Client: How does a binder grip a surface where greasy methionines, phenylalanines and prolines lie right beside charged side chains? The target is FabZ, the 3-hydroxyacyl-[acyl-carrier-protein] dehydratase of Gammaproteobacteria.

Its sequence is: MIEHTEILPILPQRYPFLLVDRVLEVVPGEYCVAVKNITANEPQFTGHFPGNPIFPGMMLLEAMAQTAGVLAVKTRSEGLRERTAAVFVGVDNVRFRRPAIPGDQIIMRAELVTTKRNIWKFRCEAKIDGVLAAEAEILLTEKNL

The starting minibinder, 91 residues long, is: SREFYRKLADELEGFLEAIEGKSKEEGRKIRREVSKRVRKLFNKYMKEEKDEELRNEAKMLFAGAMLFMPLAVELGSTRLLRLEIEFSRKR

A model of the two together, with the target as the first chain:
């Protein structure tokens, strides 16, 4: 398990775009499981009363990409290198099936599919209460900051 | 059904073009106008579409549009909005 403060040196994103609250399990070279809790106090809901407090689909995609980023960093033999980031390159086969709303806990799973040259491909999913909410194939590259 | 995705992408792309080089105050005015049009598109689609998965997808895209346009104006952050445009174009 990786507590939130330990994620800060792994991922370059910061508030309000850091979307991994906690890592539950990481198996280098295989998979990472992470958590994003959706609360009534999320910044995306501040100052808006549309009567529709739904976590945006592209933010759910970002949360899955950040989970893959953790896996990428942990899979390198040197682990947490200062000024190294996993940079988003692209996505394929994106599906959004169920909205996330306040009170939901999103469980993201990123599974390493392959590495080819400097491109890392992941199969990612997000579940709420064990039900698939989103899935995507995510491409990252590793970049020195 | 593809009409919603195409028109949503058109509005969001036009929004990005319209705010280019504008002050935050001008950008906020443009955002309010585009938000009204996007809401109309969304409401029309929700009256017509009966497939629950497509309805859920549209809700998630609408939530994104309402958040990502202000982010572009206030913080200059356009990445999530561009991802939504790309997704909508491919849909």
């Amino acid at each position: 398990m990786i507590e939130h403060t330990e994620i800060l040196p792994i991922l370059p994103q910061r508030y309000p775009f850091l979307l991994v609250d906690r890592v539950l399990e990481v198996v280098p070279g295989e998979y990472c499981v992470a958590v994003k809790n959706i609360t009534a106090n999320e910044p995306q809901f501040t100052g808006h009363f549309p009567g529709n407090p739904i976590f945006p689909g592209m933010m759910l995609l970002e949360a899955m990409a950040q989970t893959a980023g953790v896996l990428a960093v942990k899979t390198r033999s040197e682990g947490l290198r200062e000024r190294t980031a996993a940079v988003f390159v692209g996505v394929d086969n994106v599906r959004f099936r169920r909205p996330a709303i306040p009170g939901d806990q999103i469980i993201m799973r990123a599974e390493l599919v392959t590495t080819k040259r400097n491109i890392w491909k992941f199969r990612c999913e997000a579940k709420i209460d064990g039900v698939l909410a989103a899935e995507a194939e995510i491409l990252l590259t590793e970049k020195n900051l | 059904s593809r009409e919603f995705y195409r028109k949503l992408a058109d509005e969001l792309e036009g929004f990005l073009e319209a705010i280019e080089g504008k002050s935050k105050e001008e950008g906020r005015k443009i955002r309010r106008e585009v938000s009204k049009r996007v809401r109309k598109l969304f409401n029309k689609y929700m009256k017509e579409e009966k497939d629950e998965e497509l309805r859920n997808e549209a809700k998630m895209l609408f939530a994104g549009a309402m958040l990502f346009m202000p982010l572009a104006v206030e913080l200059g952050s356009t990445r999530l909005l561009r991802l939504e445009i790309e997704f909508s174009r491919k849909r």

Consultant: It has to cover nonpolar surface without stranding charges away from water. Whether a mutation raises or lowers binding is a computed prediction here, as is every structure, and no measurement confirms either. Each mutant is made from, and compared with, the best design so far, the incumbent.

Client: What about glutamine in place of Leu80, in the binder's fourth helix? The leucine rests against the target's Phe17.

Consultant: Computed binding goes down. Glutamine leaves Phe17 to meet the target's Met58 and hydrogen-bond with its Glu62, which probably fails to repay the lost hydrophobic contact.

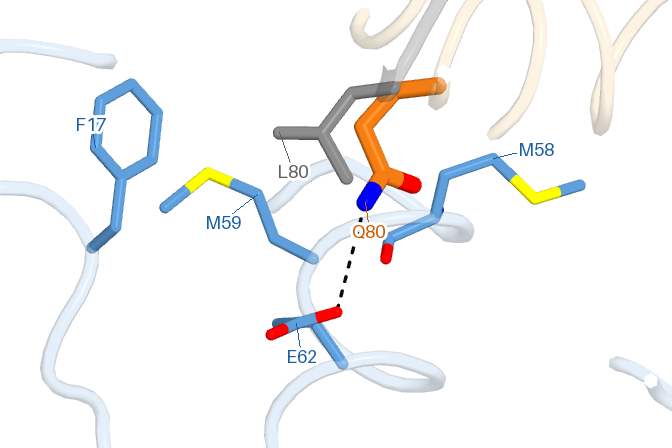
Glutamine (orange) in place of Leu80 (gray), with target residues Phe17, Met58, Met59 and Glu62 in blue. Dashes in these pictures mark polar contacts in a single prediction; only those that persist from model to model count as bonds in the text.

Client: And lysine in place of Glu53, a third-helix residue that forms a salt bridge with the target's Arg97?

Consultant: That is predicted to diminish binding. Lysine puts a positive charge beside Arg97, and the binder's Asn56 loses its hydrogen bond to that arginine's backbone. Repulsion is the likely cause.

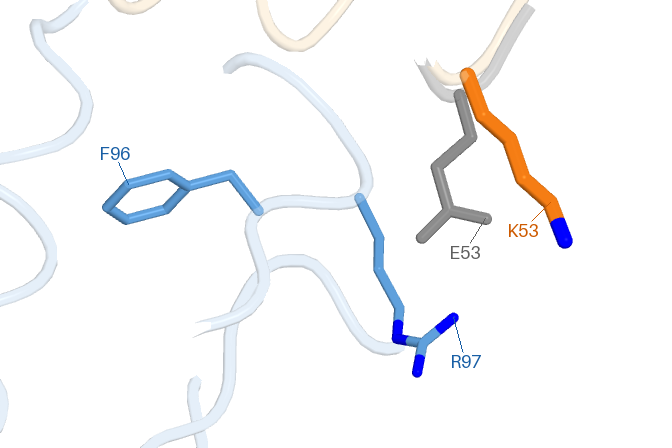
Lysine in place of Glu53, with the target's Phe96 and Arg97.

Client: Lysine in place of Pro70? The proline sits in the third helix, without lasting target contact.

Consultant: This mutant is predicted to bind much more tightly and becomes the incumbent. Lysine only grazes the target's Thr46, but the binder's Leu75 now meets the target's Pro16. Proline disrupts helical hydrogen bonding, so removing it may matter more than adding lysine.

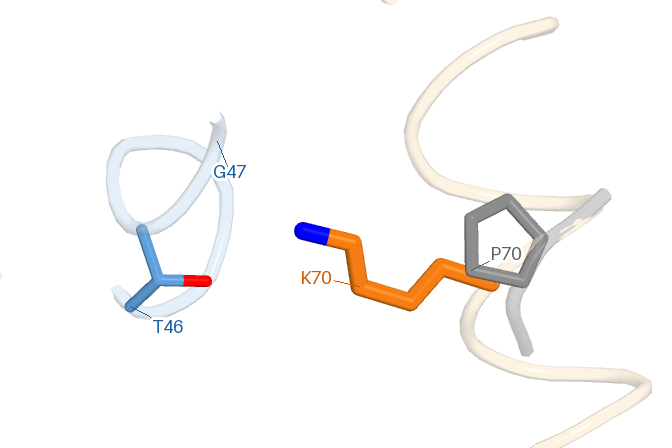
Lysine in place of Pro70, with the target's Thr46 and Gly47.

Client: Glutamate in place of Arg39, a second-helix residue with no regular partner on the target?

Consultant: Computed binding is essentially unchanged, so arginine stays. Glutamate finds no partner either, which presumably explains why reversing the charge matters little.

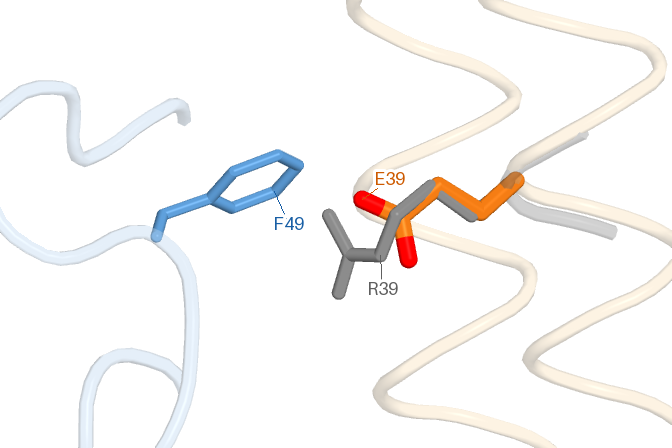
Glutamate in place of Arg39, with the target's Phe49.

Client: What of phenylalanine in place of Glu84, which lies against the target's Met58 from the fourth helix?

Consultant: Computed binding drops sharply, and the mutant cannot be placed reliably on the target. The ring may be too bulky, but there are no trustworthy contacts to show it.

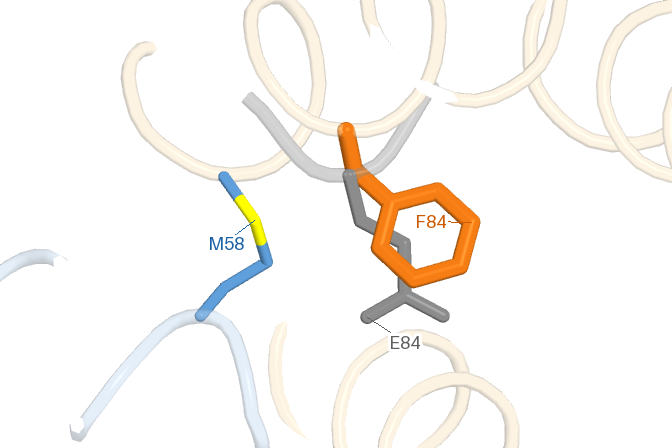
Phenylalanine in place of Glu84, with the target's Met58.

Client: With Lys70 present, how about glutamine in place of Leu80 again? The leucine now touches the target's Phe17 and Glu62.

Consultant: It is predicted to bind far more weakly. Glutamine just brushes the target's Met58 and Glu62, while the binder's Leu75 and Ser77 lose the target's Pro16 and Phe17. Leucine seems to help seat this whole region.

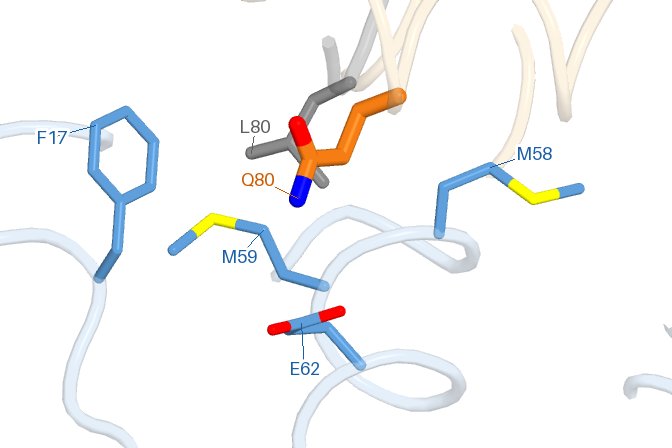
Glutamine in place of Leu80, with the target's Phe17, Met58, Met59 and Glu62.

Client: Asparagine in place of Lys90, which skims the target's Val91 from the end of the fourth helix?

Consultant: Predicted binding holds level, and lysine stays. The faint contact disappears, suggesting that it contributes little.

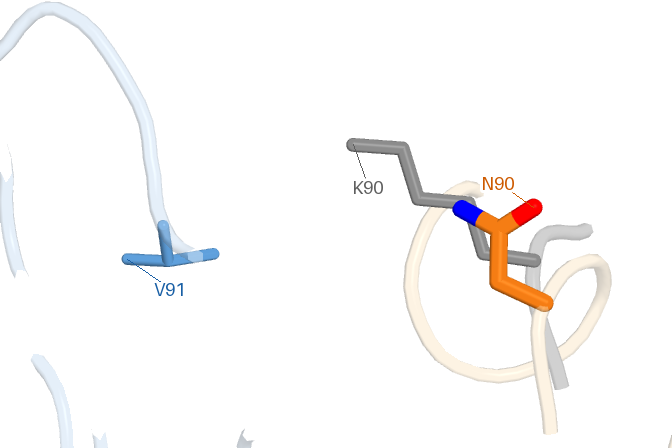
Asparagine in place of Lys90, with the target's Val91.

Client: Isoleucine in place of Leu71, a third-helix contact for the target's Phe17?

Consultant: Computed binding goes down. Isoleucine still meets Phe17, but the binder's Leu75 and Ser77 lose their contacts. Branching nearer the backbone may disturb how these neighbors fit.

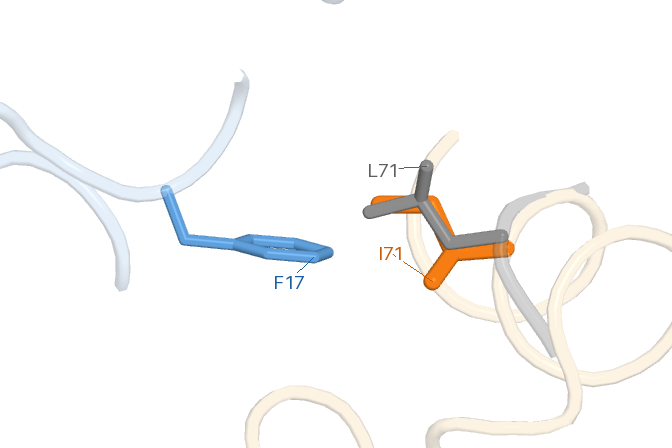
Isoleucine in place of Leu71, with the target's Phe17.

Client: And valine in place of Phe87? That fourth-helix ring nestles among the target's Met58, Val94 and Phe96.

Consultant: The mutation is predicted to diminish binding greatly. Valine keeps Met58 and Val94 but misses Phe96, and contacts elsewhere rearrange, with both gains and losses. It is probably too small to fill the ring's space.

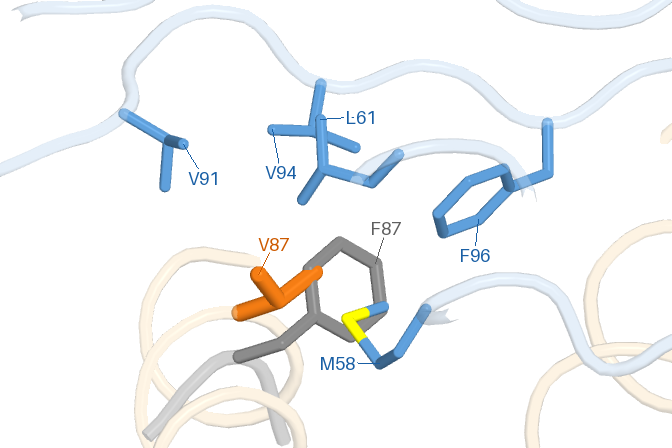
Valine in place of Phe87, with the target's Met58, Val94 and Phe96.

Client: Arginine in place of Ala63, where the third helix meets the target's Ile54 and Pro56?

Consultant: Computed binding falls steeply. Arginine reaches the target's Phe49 and hydrogen-bonds to its His48 backbone, but the binder's Met60 loses its backbone hydrogen bond with the target's Gly57. The long side chain likely prevents close approach.

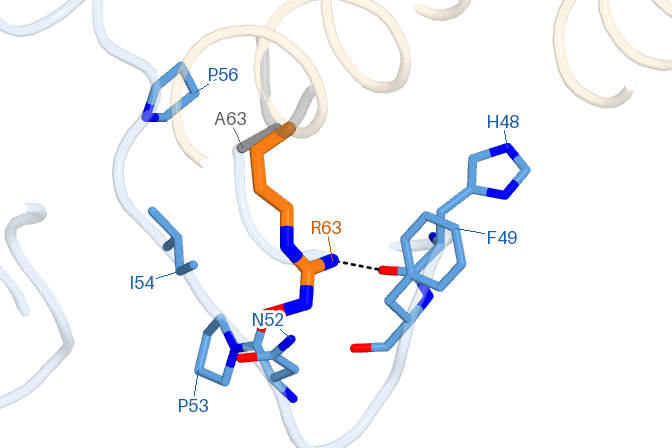
Arginine in place of Ala63, with the target's His48, Phe49, Ile54 and Pro56.

Client: What about aspartate in place of Glu57, which leans on the target's Phe96 from the third helix?

Consultant: This mutant is predicted to bind much more weakly. Aspartate hardly reaches the ring. It has the same charge but one methylene fewer, so length appears to be what counts.

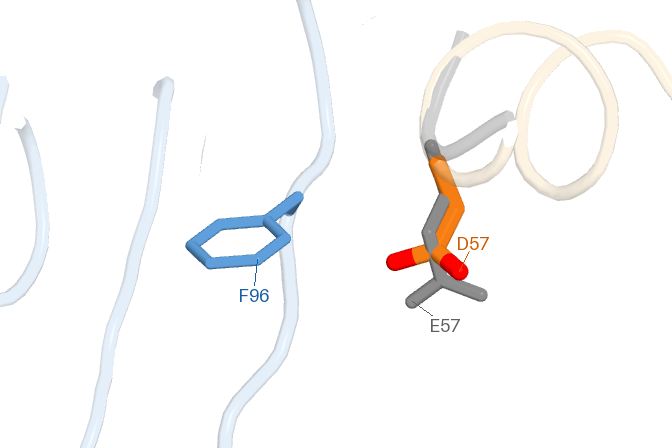
Aspartate in place of Glu57, with the target's Phe96.

Client: Arginine in place of Glu53? In this incumbent, the glutamate pairs with the target's Arg95 and lies against its Arg97.

Consultant: Computed binding goes down. The new side chain touches both arginines but brings like charges together. As with lysine, exchanging attraction for repulsion is the probable cost.

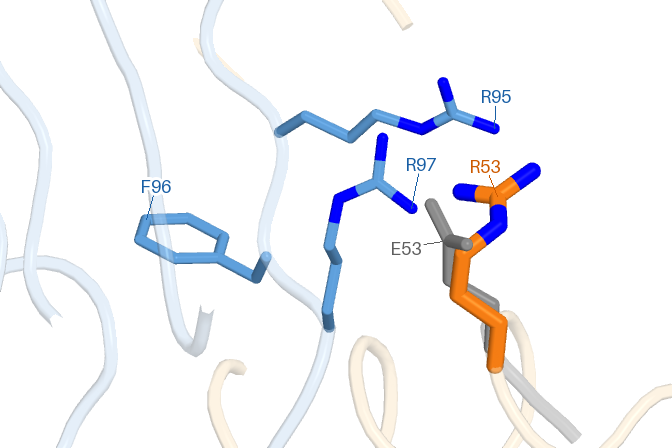
Arginine in place of Glu53, with the target's Arg95, Phe96 and Arg97.

Client: Lysine in place of the binder's Leu61, a third-helix residue in glancing contact with the target's Met58?

Consultant: That is predicted to diminish binding severely, and no dependable bound arrangement emerges. So light a contact doesn't explain the result. Perhaps the charge upsets the binder's own packing.

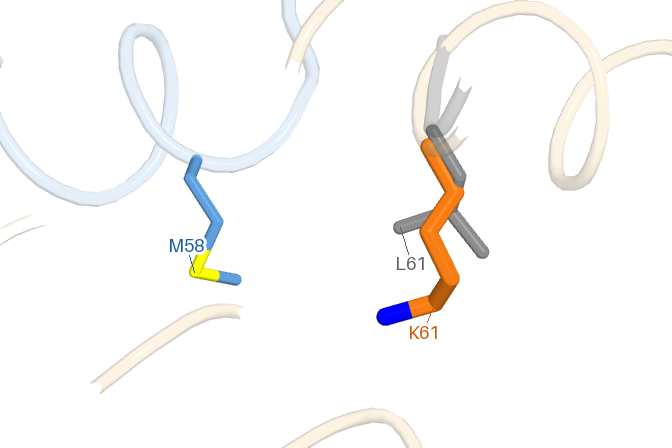
Lysine in place of the binder's Leu61, with the target's Met58.

Client: Tyrosine in place of Leu67, which touches the target's Gln44 from the third helix?

Consultant: It is predicted to boost binding greatly, and Tyr67 joins Lys70 in the incumbent. Tyrosine keeps Gln44 and adds the target's Pro43 and Met59, although the binder's Leu80 leaves the target's Phe17. The larger ring likely covers surface that leucine cannot reach.

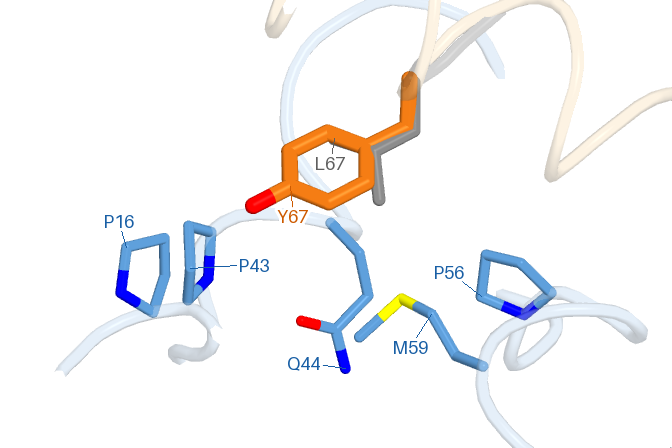
Tyrosine in place of Leu67, with the target's Pro43, Gln44 and Met59.

Client: And lysine in place of Met60? This third-helix methionine sits among the target's Gly57, Phe96, Arg98 and Pro99, with a backbone hydrogen bond to the glycine.

Consultant: Computed binding goes far down, and the mutant's position on the target is uncertain. Burying a charge in methionine's snug site is a plausible cause.

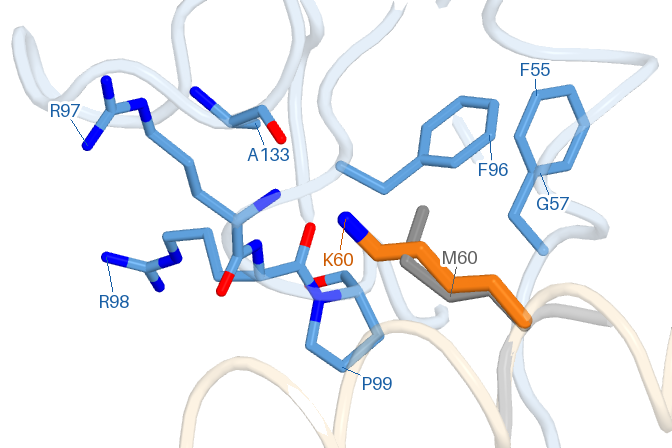
Lysine in place of Met60, overlaid on the earlier design's pose, with the target's Gly57, Phe96, Arg98 and Pro99.

Client: Valine in place of Phe62, a third-helix ring against the target's Phe49?

Consultant: Predicted binding is about the same, so phenylalanine stays. Valine still touches Phe49, and the binder's Phe42 joins it there, possibly making up for the smaller side chain.

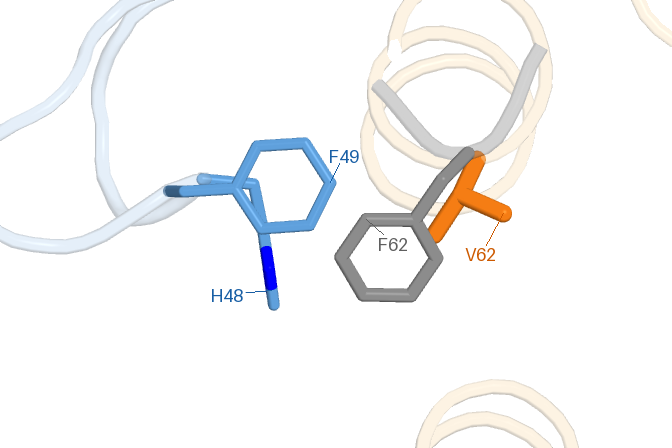
Valine in place of Phe62, with the target's His48 and Phe49.

Client: Leucine in place of Phe68, which spans the target's Pro56, Met58 and Met59 from the third helix?

Consultant: Computed binding scarcely moves, and the incumbent stands. Leucine keeps only Met58, but the binder's Tyr67 picks up Pro56, which may compensate.

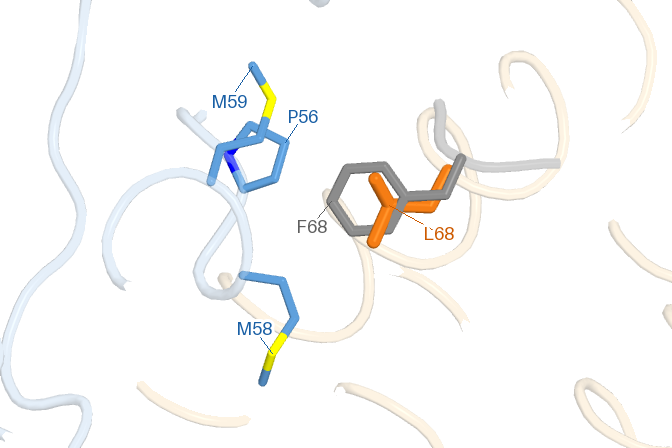
Leucine in place of Phe68, with the target's Pro56, Met58 and Met59.

Client: Which design comes out best overall?

Consultant: The one with lysine in place of Pro70 and tyrosine in place of Leu67. It is predicted to bind far more tightly than the start, with a confidently modelled interface in which its Lys70 hydrogen-bonds to the target's Thr46.

Its sequence is: SREFYRKLADELEGFLEAIEGKSKEEGRKIRREVSKRVRKLFNKYMKEEKDEELRNEAKMLFAGAMYFMKLAVELGSTRLLRLEIEFSRKR

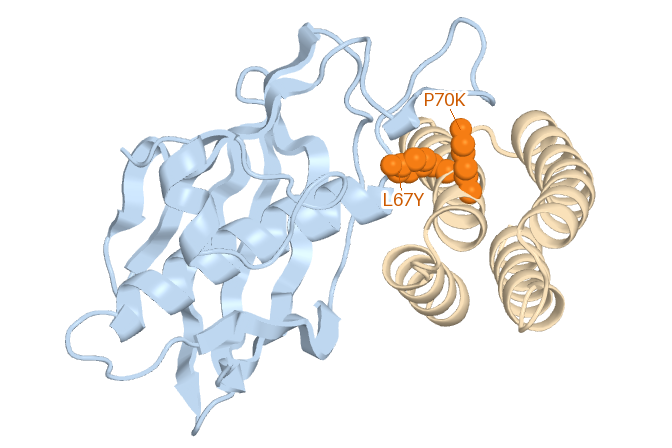
The whole final complex, with the target pale blue, the binder pale orange and the side chains that differ from the start as orange spheres.

Client: So what does this target want from a binder?

Consultant: The predictions favor a closely fitted, largely nonpolar face on the third and fourth helices. On the binder, that means methionine at 60 and a large ring at 87, both against the target's Phe96, a small residue at 63, tyrosine at 67, and leucines at 71 and 80. They also favor lysine over proline at 70, glutamate's reach at 57, and a negative charge at 53 facing the target's arginines. Binder positions 39 and 90 tolerate the changes tried, and 62 and 68 each accept a smaller hydrophobic residue.

They argue against positive charge at binder positions 53, 60 and 61, arginine at 63, phenylalanine at 84 and glutamine at 80. Even conservative changes, such as aspartate at 57 or isoleucine at 71, are predicted to weaken binding.